Substitutions in an antibody Fv modelled against ribosomal protein uS17

The target was small ribosomal subunit protein uS17 from Candidatus Giovannonibacteria: MEKNKRPKIFRGKVASDRMTKTRVILIERYKKVPKYGKYIKISKKVKAHDEEGKYREGDRVEIQEVSPMSRDKRWKIIRLIERPLVADEVLTVTAEVPARGEEKA

The starting Fv, with heavy (HC) and light (LC) chains each numbered sequentially: VH: QVQLVQSGGGVVQPRRSLRLSCAASGFFFDEKDMHWVRQAPGKGLEWVAVIKRFGGETYYADSVKGRFTVSRDNSKNTLYLQMNSLRAEDTSVYYCARSADRLKSSSDYGYILDTWGQGTLVTVSS VL: QPVLTQPPSASGSPGQRVTISCSGSSSNIGSNKVNWYQQLPGTAPKLLIYSNSRRPSGVPDRFSGSKSGTSASLAISGLQSEDEAVYYCAASDKSRNYEPVFGGGTKLTVL

Predicted structure:
Amino acid sequence: MEKNKRPKIFRGKVASDRMTKTRVILIERYKKVPKYGKYIKISKKVKAHDEEGKYREGDRVEIQEVSPMSRDKRWKIIRLIERPLVADEVLTVTAEVPARGEEKA
Amino acid sequence: QVQLVQSGGGVVQPRRSLRLSCAASGFFFDEKDMHWVRQAPGKGLEWVAVIKRFGGETYYADSVKGRFTVSRDNSKNTLYLQMNSLRAEDTSVYYCARSADRLKSSSDYGYILDTWGQGTLVTVSS
Amino acid sequence: QPVLTQPPSASGSPGQRVTISCSGSSSNIGSNKVNWYQQLPGTAPKLLIYSNSRRPSGVPDRFSGSKSGTSASLAISGLQSEDEAVYYCAASDKSRNYEPVFGGGTKLTVL
Repeated sequence: MEKNKRPKIFRGKVASDRMTKTRVILIERYKKVPKYGKYIKISKKVKAHDEEGKYREGDRVEIQEVSPMSRDKRWKIIRLIERPLVADEVLTVTAEVPARGEEKA
Repeated sequence: QVQLVQSGGGVVQPRRSLRLSCAASGFFFDEKDMHWVRQAPGKGLEWVAVIKRFGGETYYADSVKGRFTVSRDNSKNTLYLQMNSLRAEDTSVYYCARSADRLKSSSDYGYILDTWGQGTLVTVSS
Repeated sequence: QPVLTQPPSASGSPGQRVTISCSGSSSNIGSNKVNWYQQLPGTAPKLLIYSNSRRPSGVPDRFSGSKSGTSASLAISGLQSEDEAVYYCAASDKSRNYEPVFGGGTKLTVL
């Protein structure tokens, strides 16, 4: 059986579309905190290539790892998953998602 | 191409159980809070339950608390509503709905139900 | 009994402007943002207005929303026959642990 040679594909959302052929992509993961069962949000921004400049802030996309195109650009956008109908408000990146936004005592 | 496709409705006797399913596609299901909202025949909308993204904290309307259980299977992109001890007043069209991403501020805790399933009729009759 | 109060019906002729009111309390509309849903006959509700006055992509700008105090209003200008539907207001209610509460719905008839 061959070793895994496939390019890595991640999901993310376009955080910035101000550049011509580059999009800043927010990759979010959620990690369960041991013992307490709560999740924390871990996020990272990467630069991804958008050859046609067609992806916009707020788009949910898949990105594929590629050979570096510049010092910081090692990804390309390969697919639009969703362009949401409701605009996101900017989330300040945090290490934590509180358990109580809507609570029932 | 966001879709919520519902199944599992039908006619059931009082005190019996029924499980509704809501299959999601076209978005990152595990990142979204998911809701059930019902509508009795000829009546308005009534919120039933929410299951939060990821770890899945649940909240229920008082009218169903203790009888209904909302759950999700993120590996199958499917939302469920287990309805136990059914009563005639539970007769409704049940909708699943996706809420938009949570707003940043606590003063903005309004759920925005931006995508709805087609509805599933549950009739509880003796 | 719906938590938010809406008139049960409204009407207007094509091309006219109609408004639909929604009255709540300090624990819901007074503290939280208002959303509006349109339910065409025989269909599921659809998000029409969110966060008091914002339109989702694809909703025409003849639909507008506003909020003042504990009340909200949906306005529909340039009324068209396809606007015939039931309209619901909604908000989270902090006295109910922020669960969503709905109005009773307003059936809009286009004359």

All structures and effects on binding were computed predictions, and none was measured.

The mutant combining HC p.Phe27Tyr in CDR-H1 and HC p.Tyr59His in CDR-H2 performed about level with the starting sequence in silico. Tyr27, like the phenylalanine before it, only grazed target Ile81 and Glu82. HC Tyr59 had rested against target Glu102 and Glu103, whereas histidine found no lasting partner, which suggested that this contact was dispensable. The starting design remained the parent sequence.

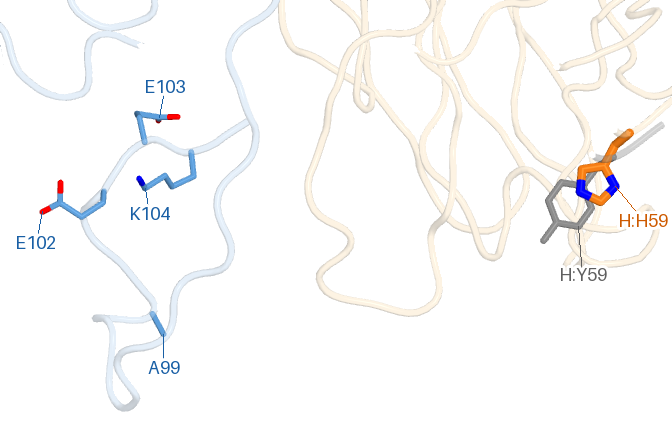
HC p.Tyr59His near target Glu102, Glu103 and Lys104, with the old side chain gray, the new one orange and target residues blue. Only one of the repeated predictions is pictured each time, with dashes for its possible hydrogen bonds; the discussion ignores those that don't recur across predictions.

HC p.Gly26Arg, in CDR-H1, outperformed the parent sequence in silico and was carried forward. Both glycine and arginine lay at the fringe of target Ile81 and Glu82, and no salt bridge appeared. The pose moved, and HC Ile112 lost its contact with target Val86. These contacts did not explain the gain.

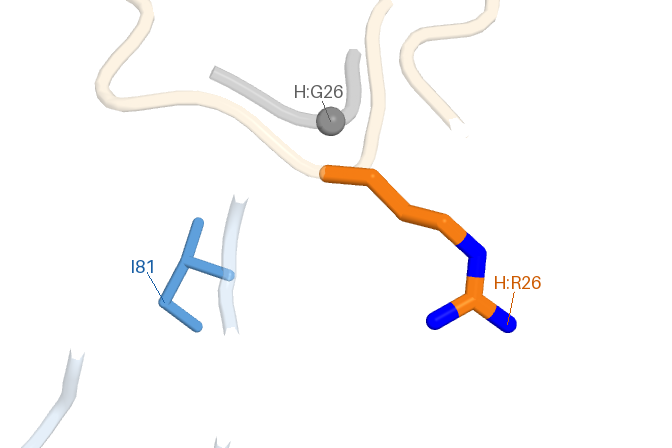
HC p.Gly26Arg beside target Ile81.

At the same position, HC p.Arg26Pro roughly matched the parent sequence in silico. Proline brushed target Arg79 and Ile81 in place of Ile81 and Glu82. In the shifted pose, HC Glu31 packed against target Tyr30 instead of Arg11, and HC Asp114 came near the like-charged target Glu82. Since proline served about as well, the advantage of arginine probably did not depend on its charge. Arg26 was retained.

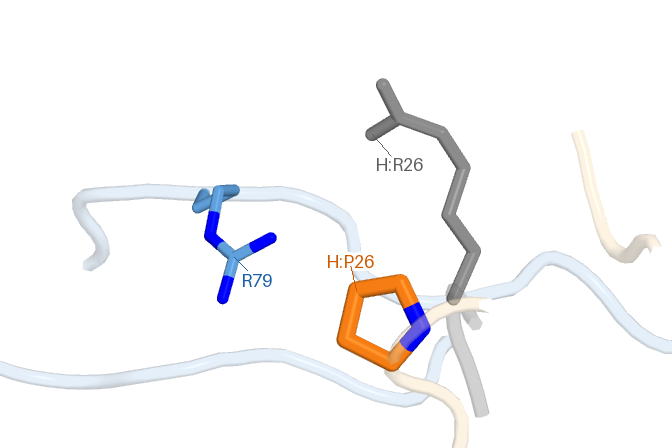
HC p.Arg26Pro near target Arg79, with the old binder superposed on the new pose.

With HC p.Glu31Trp in CDR-H1, the Fv outperformed the parent sequence in silico. Glutamate had lain against target Arg11 and formed a salt bridge with it. Tryptophan gave up the ion pair but covered Arg11, Glu28 and Tyr30 on the target's strands. An indole can pack against both aromatic rings and the aliphatic stems of charged residues, and this broader contact probably outweighed the loss. The accompanying shift also ended a salt bridge from HC Asp101 to target Lys13 and separated HC Lys32 from the like-charged target Arg60. Trp31 joined the parent sequence.

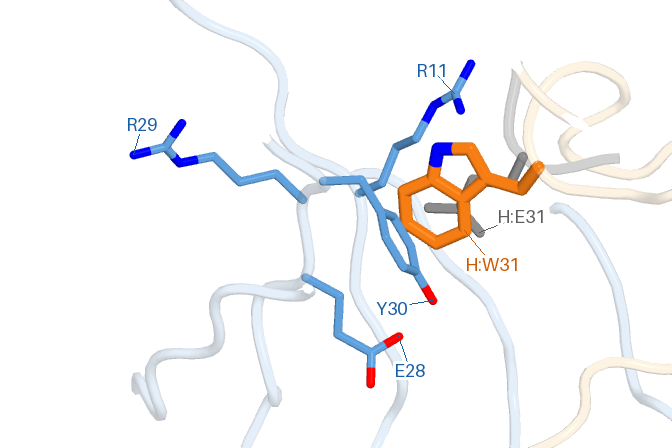
HC p.Glu31Trp among target Arg11, Glu28, Arg29 and Tyr30.

The framework substitution LC p.Tyr50Trp underperformed the parent sequence in silico by a wide margin. Tyrosine had packed against target Val86 and hydrogen-bonded to the backbone of Ala87. Tryptophan touched more of this loop, from Leu85 to Ala87, but lacked the hydrogen bond. The heavy chain was displaced too: HC Val2 left target Glu82, and HC Trp31 traded target Glu28 and Tyr30 for Gly12, Lys13 and Arg60. The missing bond and the larger ring may together have unsettled the Fv. Tyr50 was kept.

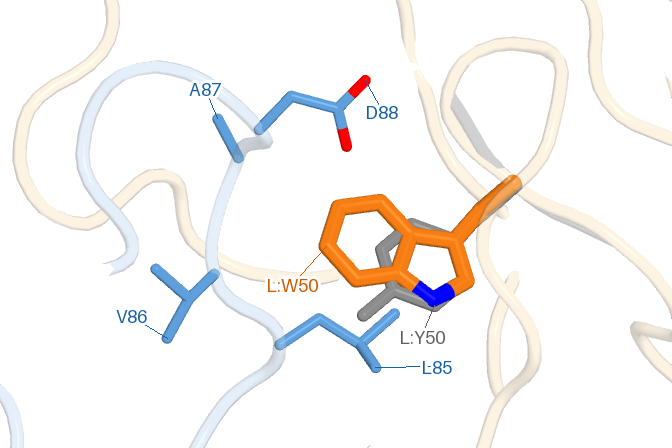
LC p.Tyr50Trp along target Leu85 to Asp88, with the old binder superposed on the new pose.

HC p.Phe27Leu fell far short of the parent sequence in silico and was discarded. Phenylalanine had made only glancing contact with target Ile81 and Glu82, yet with leucine no reliable complex was predicted. So little contact could hardly account for the result. Because tyrosine had been tolerated in the earlier double mutant, an aromatic ring here may have supported the shape of CDR-H1.

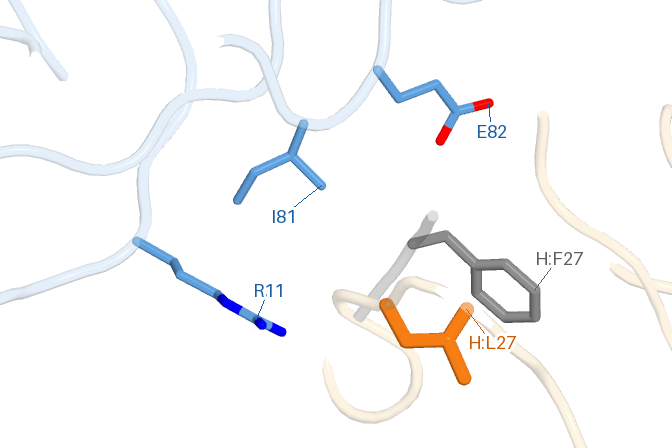
HC p.Phe27Leu near target Arg11, Ile81 and Glu82.

In CDR-H2, HC p.Phe54Gly underperformed the parent sequence in silico. The phenyl ring had packed against target Tyr30 and Tyr39, whereas glycine offered only a backbone hydrogen bond to Tyr39. As the pose adjusted, HC Trp31 reached target Gly12, and HC Lys32 again approached the positive target Arg60. The hydrogen bond apparently could not replace the aromatic packing, and Phe54 stayed.

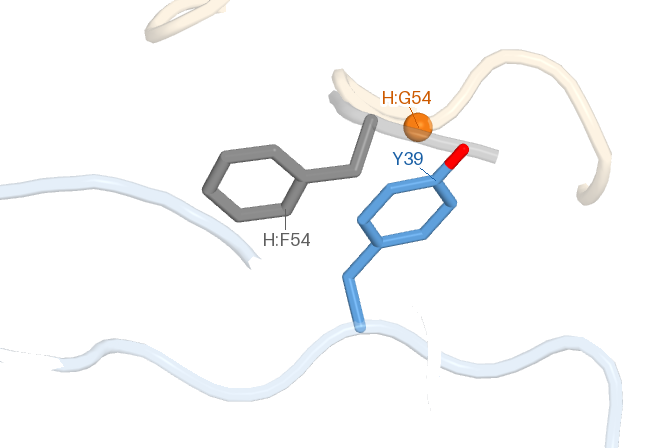
HC p.Phe54Gly beside target Tyr39, with the old binder superposed on the new pose.

The CDR-L2 mutant LC p.Pro56Glu underperformed the parent sequence severely in silico and was not kept. Proline had rested on target Leu85, and with glutamate the Fv could not be placed with confidence. A charged side chain would be a poor partner for leucine. Losing the rigid proline may also have loosened neighbouring LC Ser57, whose backbone had hydrogen-bonded to that of Leu85.

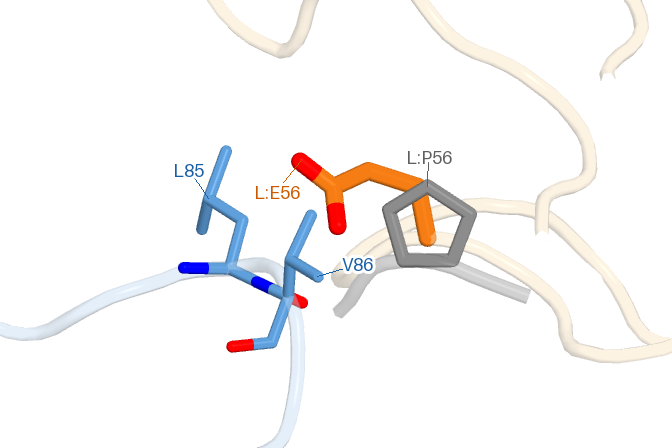
LC p.Pro56Glu near target Leu85 and Val86, with the mutant superposed on the earlier design's pose.

For HC p.Phe28Glu in CDR-H1, the result in silico was far below that of the parent sequence. Phenylalanine had packed against target Arg11, Arg60 and Ile81. Glutamate formed salt bridges with the arginines but lost the packing, including that on Ile81. In the altered pose, HC Asp30 lost its own salt bridge to target Arg11, and HC Arg53 came away from target Tyr30. Despite its positive charge, this patch seemed to favor a flat ring over a carboxylate. The substitution was dropped.

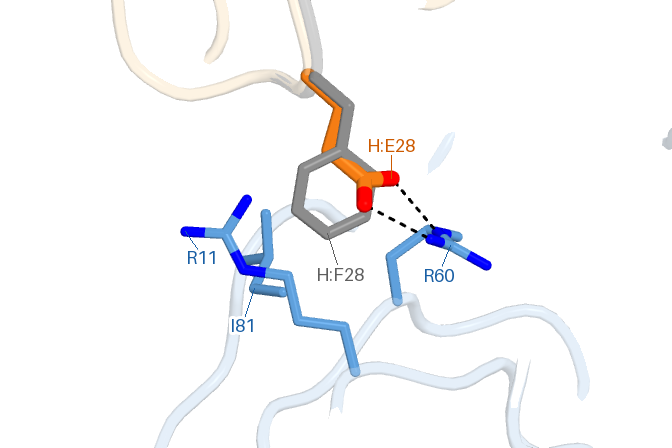
HC p.Phe28Glu with target Arg11, Arg60 and Ile81, with the old binder superposed on the new pose.

Together, HC p.Phe28Trp and the CDR-H3 substitution HC p.Asp101Glu outperformed the parent sequence in silico. Tryptophan preserved the packing on target Arg11, Arg60 and Ile81 and extended it to Gly12. Asp101 had no persistent contact in the parent sequence, whereas the longer glutamate formed salt bridges with target Lys13 and Arg60, although it also lay near the like-charged target Glu28. The pose shifted, and either the wider ring or the longer acid could have helped. Their contributions were not separated, and both were carried forward.

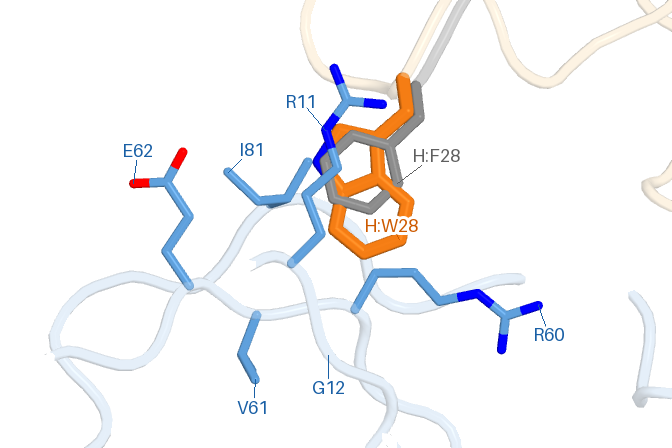
HC p.Phe28Trp among target Arg11, Gly12, Arg60 and Ile81.

HC p.Lys32Arg, in CDR-H1, outperformed the updated parent sequence in silico. Lysine had held no stable contact, but arginine formed a salt bridge with target Glu82 in a shifted pose. The charge was unchanged, so the gain probably came from the reach of the guanidinium group and its ability to pair with a carboxylate. Arg32 was adopted.

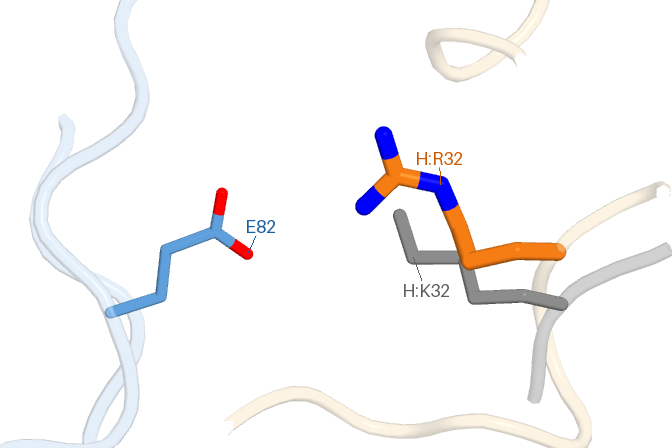
HC p.Lys32Arg beside target Glu82.

The pairing of HC p.Arg26Asn with HC p.Phe54Thr underperformed the parent sequence in silico. Asparagine remained as peripheral to target Ile81 and Glu82 as arginine had been. Threonine still touched target Tyr39 but no longer reached Tyr30. The shift also cost HC Arg53 its hydrogen bond to target Tyr30 and HC Trp31 its packing on target Arg11. The result agreed with the glycine mutant in suggesting a need for a ring at position 54, although an effect of Asn26 could not be excluded. Neither substitution was kept.

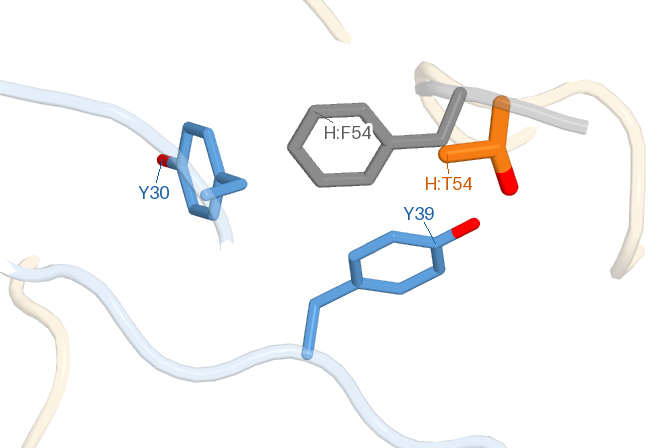
HC p.Phe54Thr near target Tyr30 and Tyr39.

A mutant carrying HC p.Trp28Pro and HC p.Trp31Glu greatly underperformed the parent sequence in silico and was set aside. Trp28 had covered target Arg11, Arg60 and Ile81, and Trp31 had covered Arg11, Glu28 and Tyr30. Without them, no dependable pose emerged. Glu31 had been compatible with a modelled complex in earlier designs, so proline, or the loss of both rings at once, was the likelier cause.

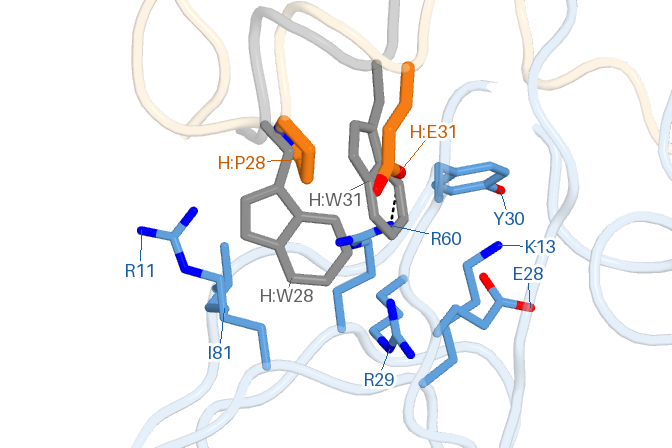
HC p.Trp28Pro and HC p.Trp31Glu near target Arg11, Glu28, Tyr30, Arg60 and Ile81.

When HC p.Arg102Met in CDR-H3 was combined with LC p.Tyr50Phe, the Fv underperformed the parent sequence in silico. Neither residue at HC position 102 engaged the target consistently. LC Phe50 still packed on target Val86 but, lacking the hydroxyl, made no hydrogen bond to the backbone of Ala87. A salt bridge from LC Arg54 to target Glu89 appeared in the new pose, evidently without compensating. Tryptophan had lost the same hydrogen bond, which pointed to the hydroxyl as important, though Met102 may have contributed. Both substitutions were discarded.

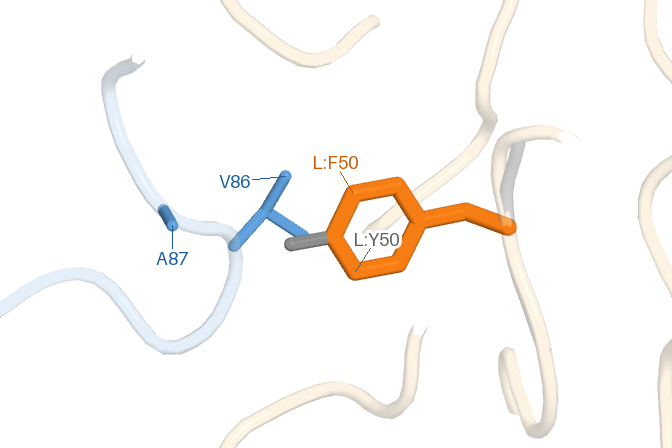
LC p.Tyr50Phe beside target Val86 and Ala87, with the old binder superposed on the new pose.

The best design carried HC p.Gly26Arg, p.Phe28Trp, p.Glu31Trp, p.Lys32Arg and p.Asp101Glu, with the light chain unchanged. It far outperformed the starting sequence in silico, and its interface was predicted with confidence.

Its sequence was: VH: QVQLVQSGGGVVQPRRSLRLSCAASRFWFDWRDMHWVRQAPGKGLEWVAVIKRFGGETYYADSVKGRFTVSRDNSKNTLYLQMNSLRAEDTSVYYCARSAERLKSSSDYGYILDTWGQGTLVTVSS VL: QPVLTQPPSASGSPGQRVTISCSGSSSNIGSNKVNWYQQLPGTAPKLLIYSNSRRPSGVPDRFSGSKSGTSASLAISGLQSEDEAVYYCAASDKSRNYEPVFGGGTKLTVL

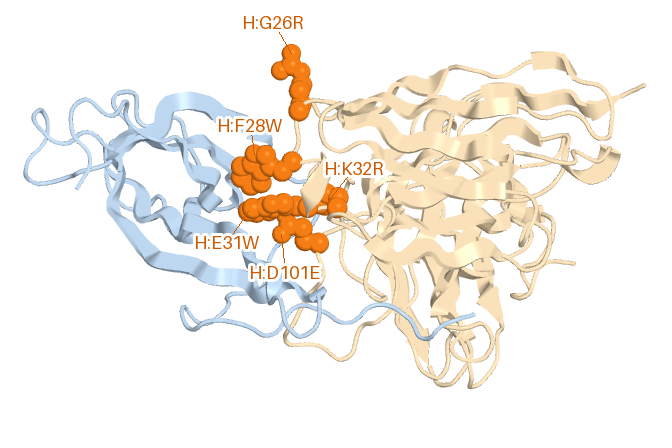
The whole final complex, with the target pale blue, the binder pale orange and side chains differing from the start as orange spheres.

Overall, the predictions favored aromatic side chains across the target's strands: tryptophan at HC 28 over Arg11, Arg60 and Ile81, tryptophan at HC 31 over Arg11, Glu28 and Tyr30, and phenylalanine at HC 54 against Tyr30 and Tyr39. Around these rings, the preferred design paired HC Asp30 with target Arg11, HC Glu101 with target Lys13 and Arg60, and HC Arg32 and Arg98 with target Glu82. On the target loop from Leu85 to Ala87, the predictions favored nonpolar packing from LC Pro56 and Tyr50, with hydrogen bonds to the target backbone from LC Tyr50 and Ser57. HC 26 accepted arginine or proline, while HC 27 appeared to need an aromatic ring despite scarcely meeting the target. The changes to avoid, on these predictions, were trading the ring at HC 28 for an acid or proline, shrinking HC 54, placing a charge at LC 56, and replacing LC Tyr50 with a ring that lacked its hydroxyl.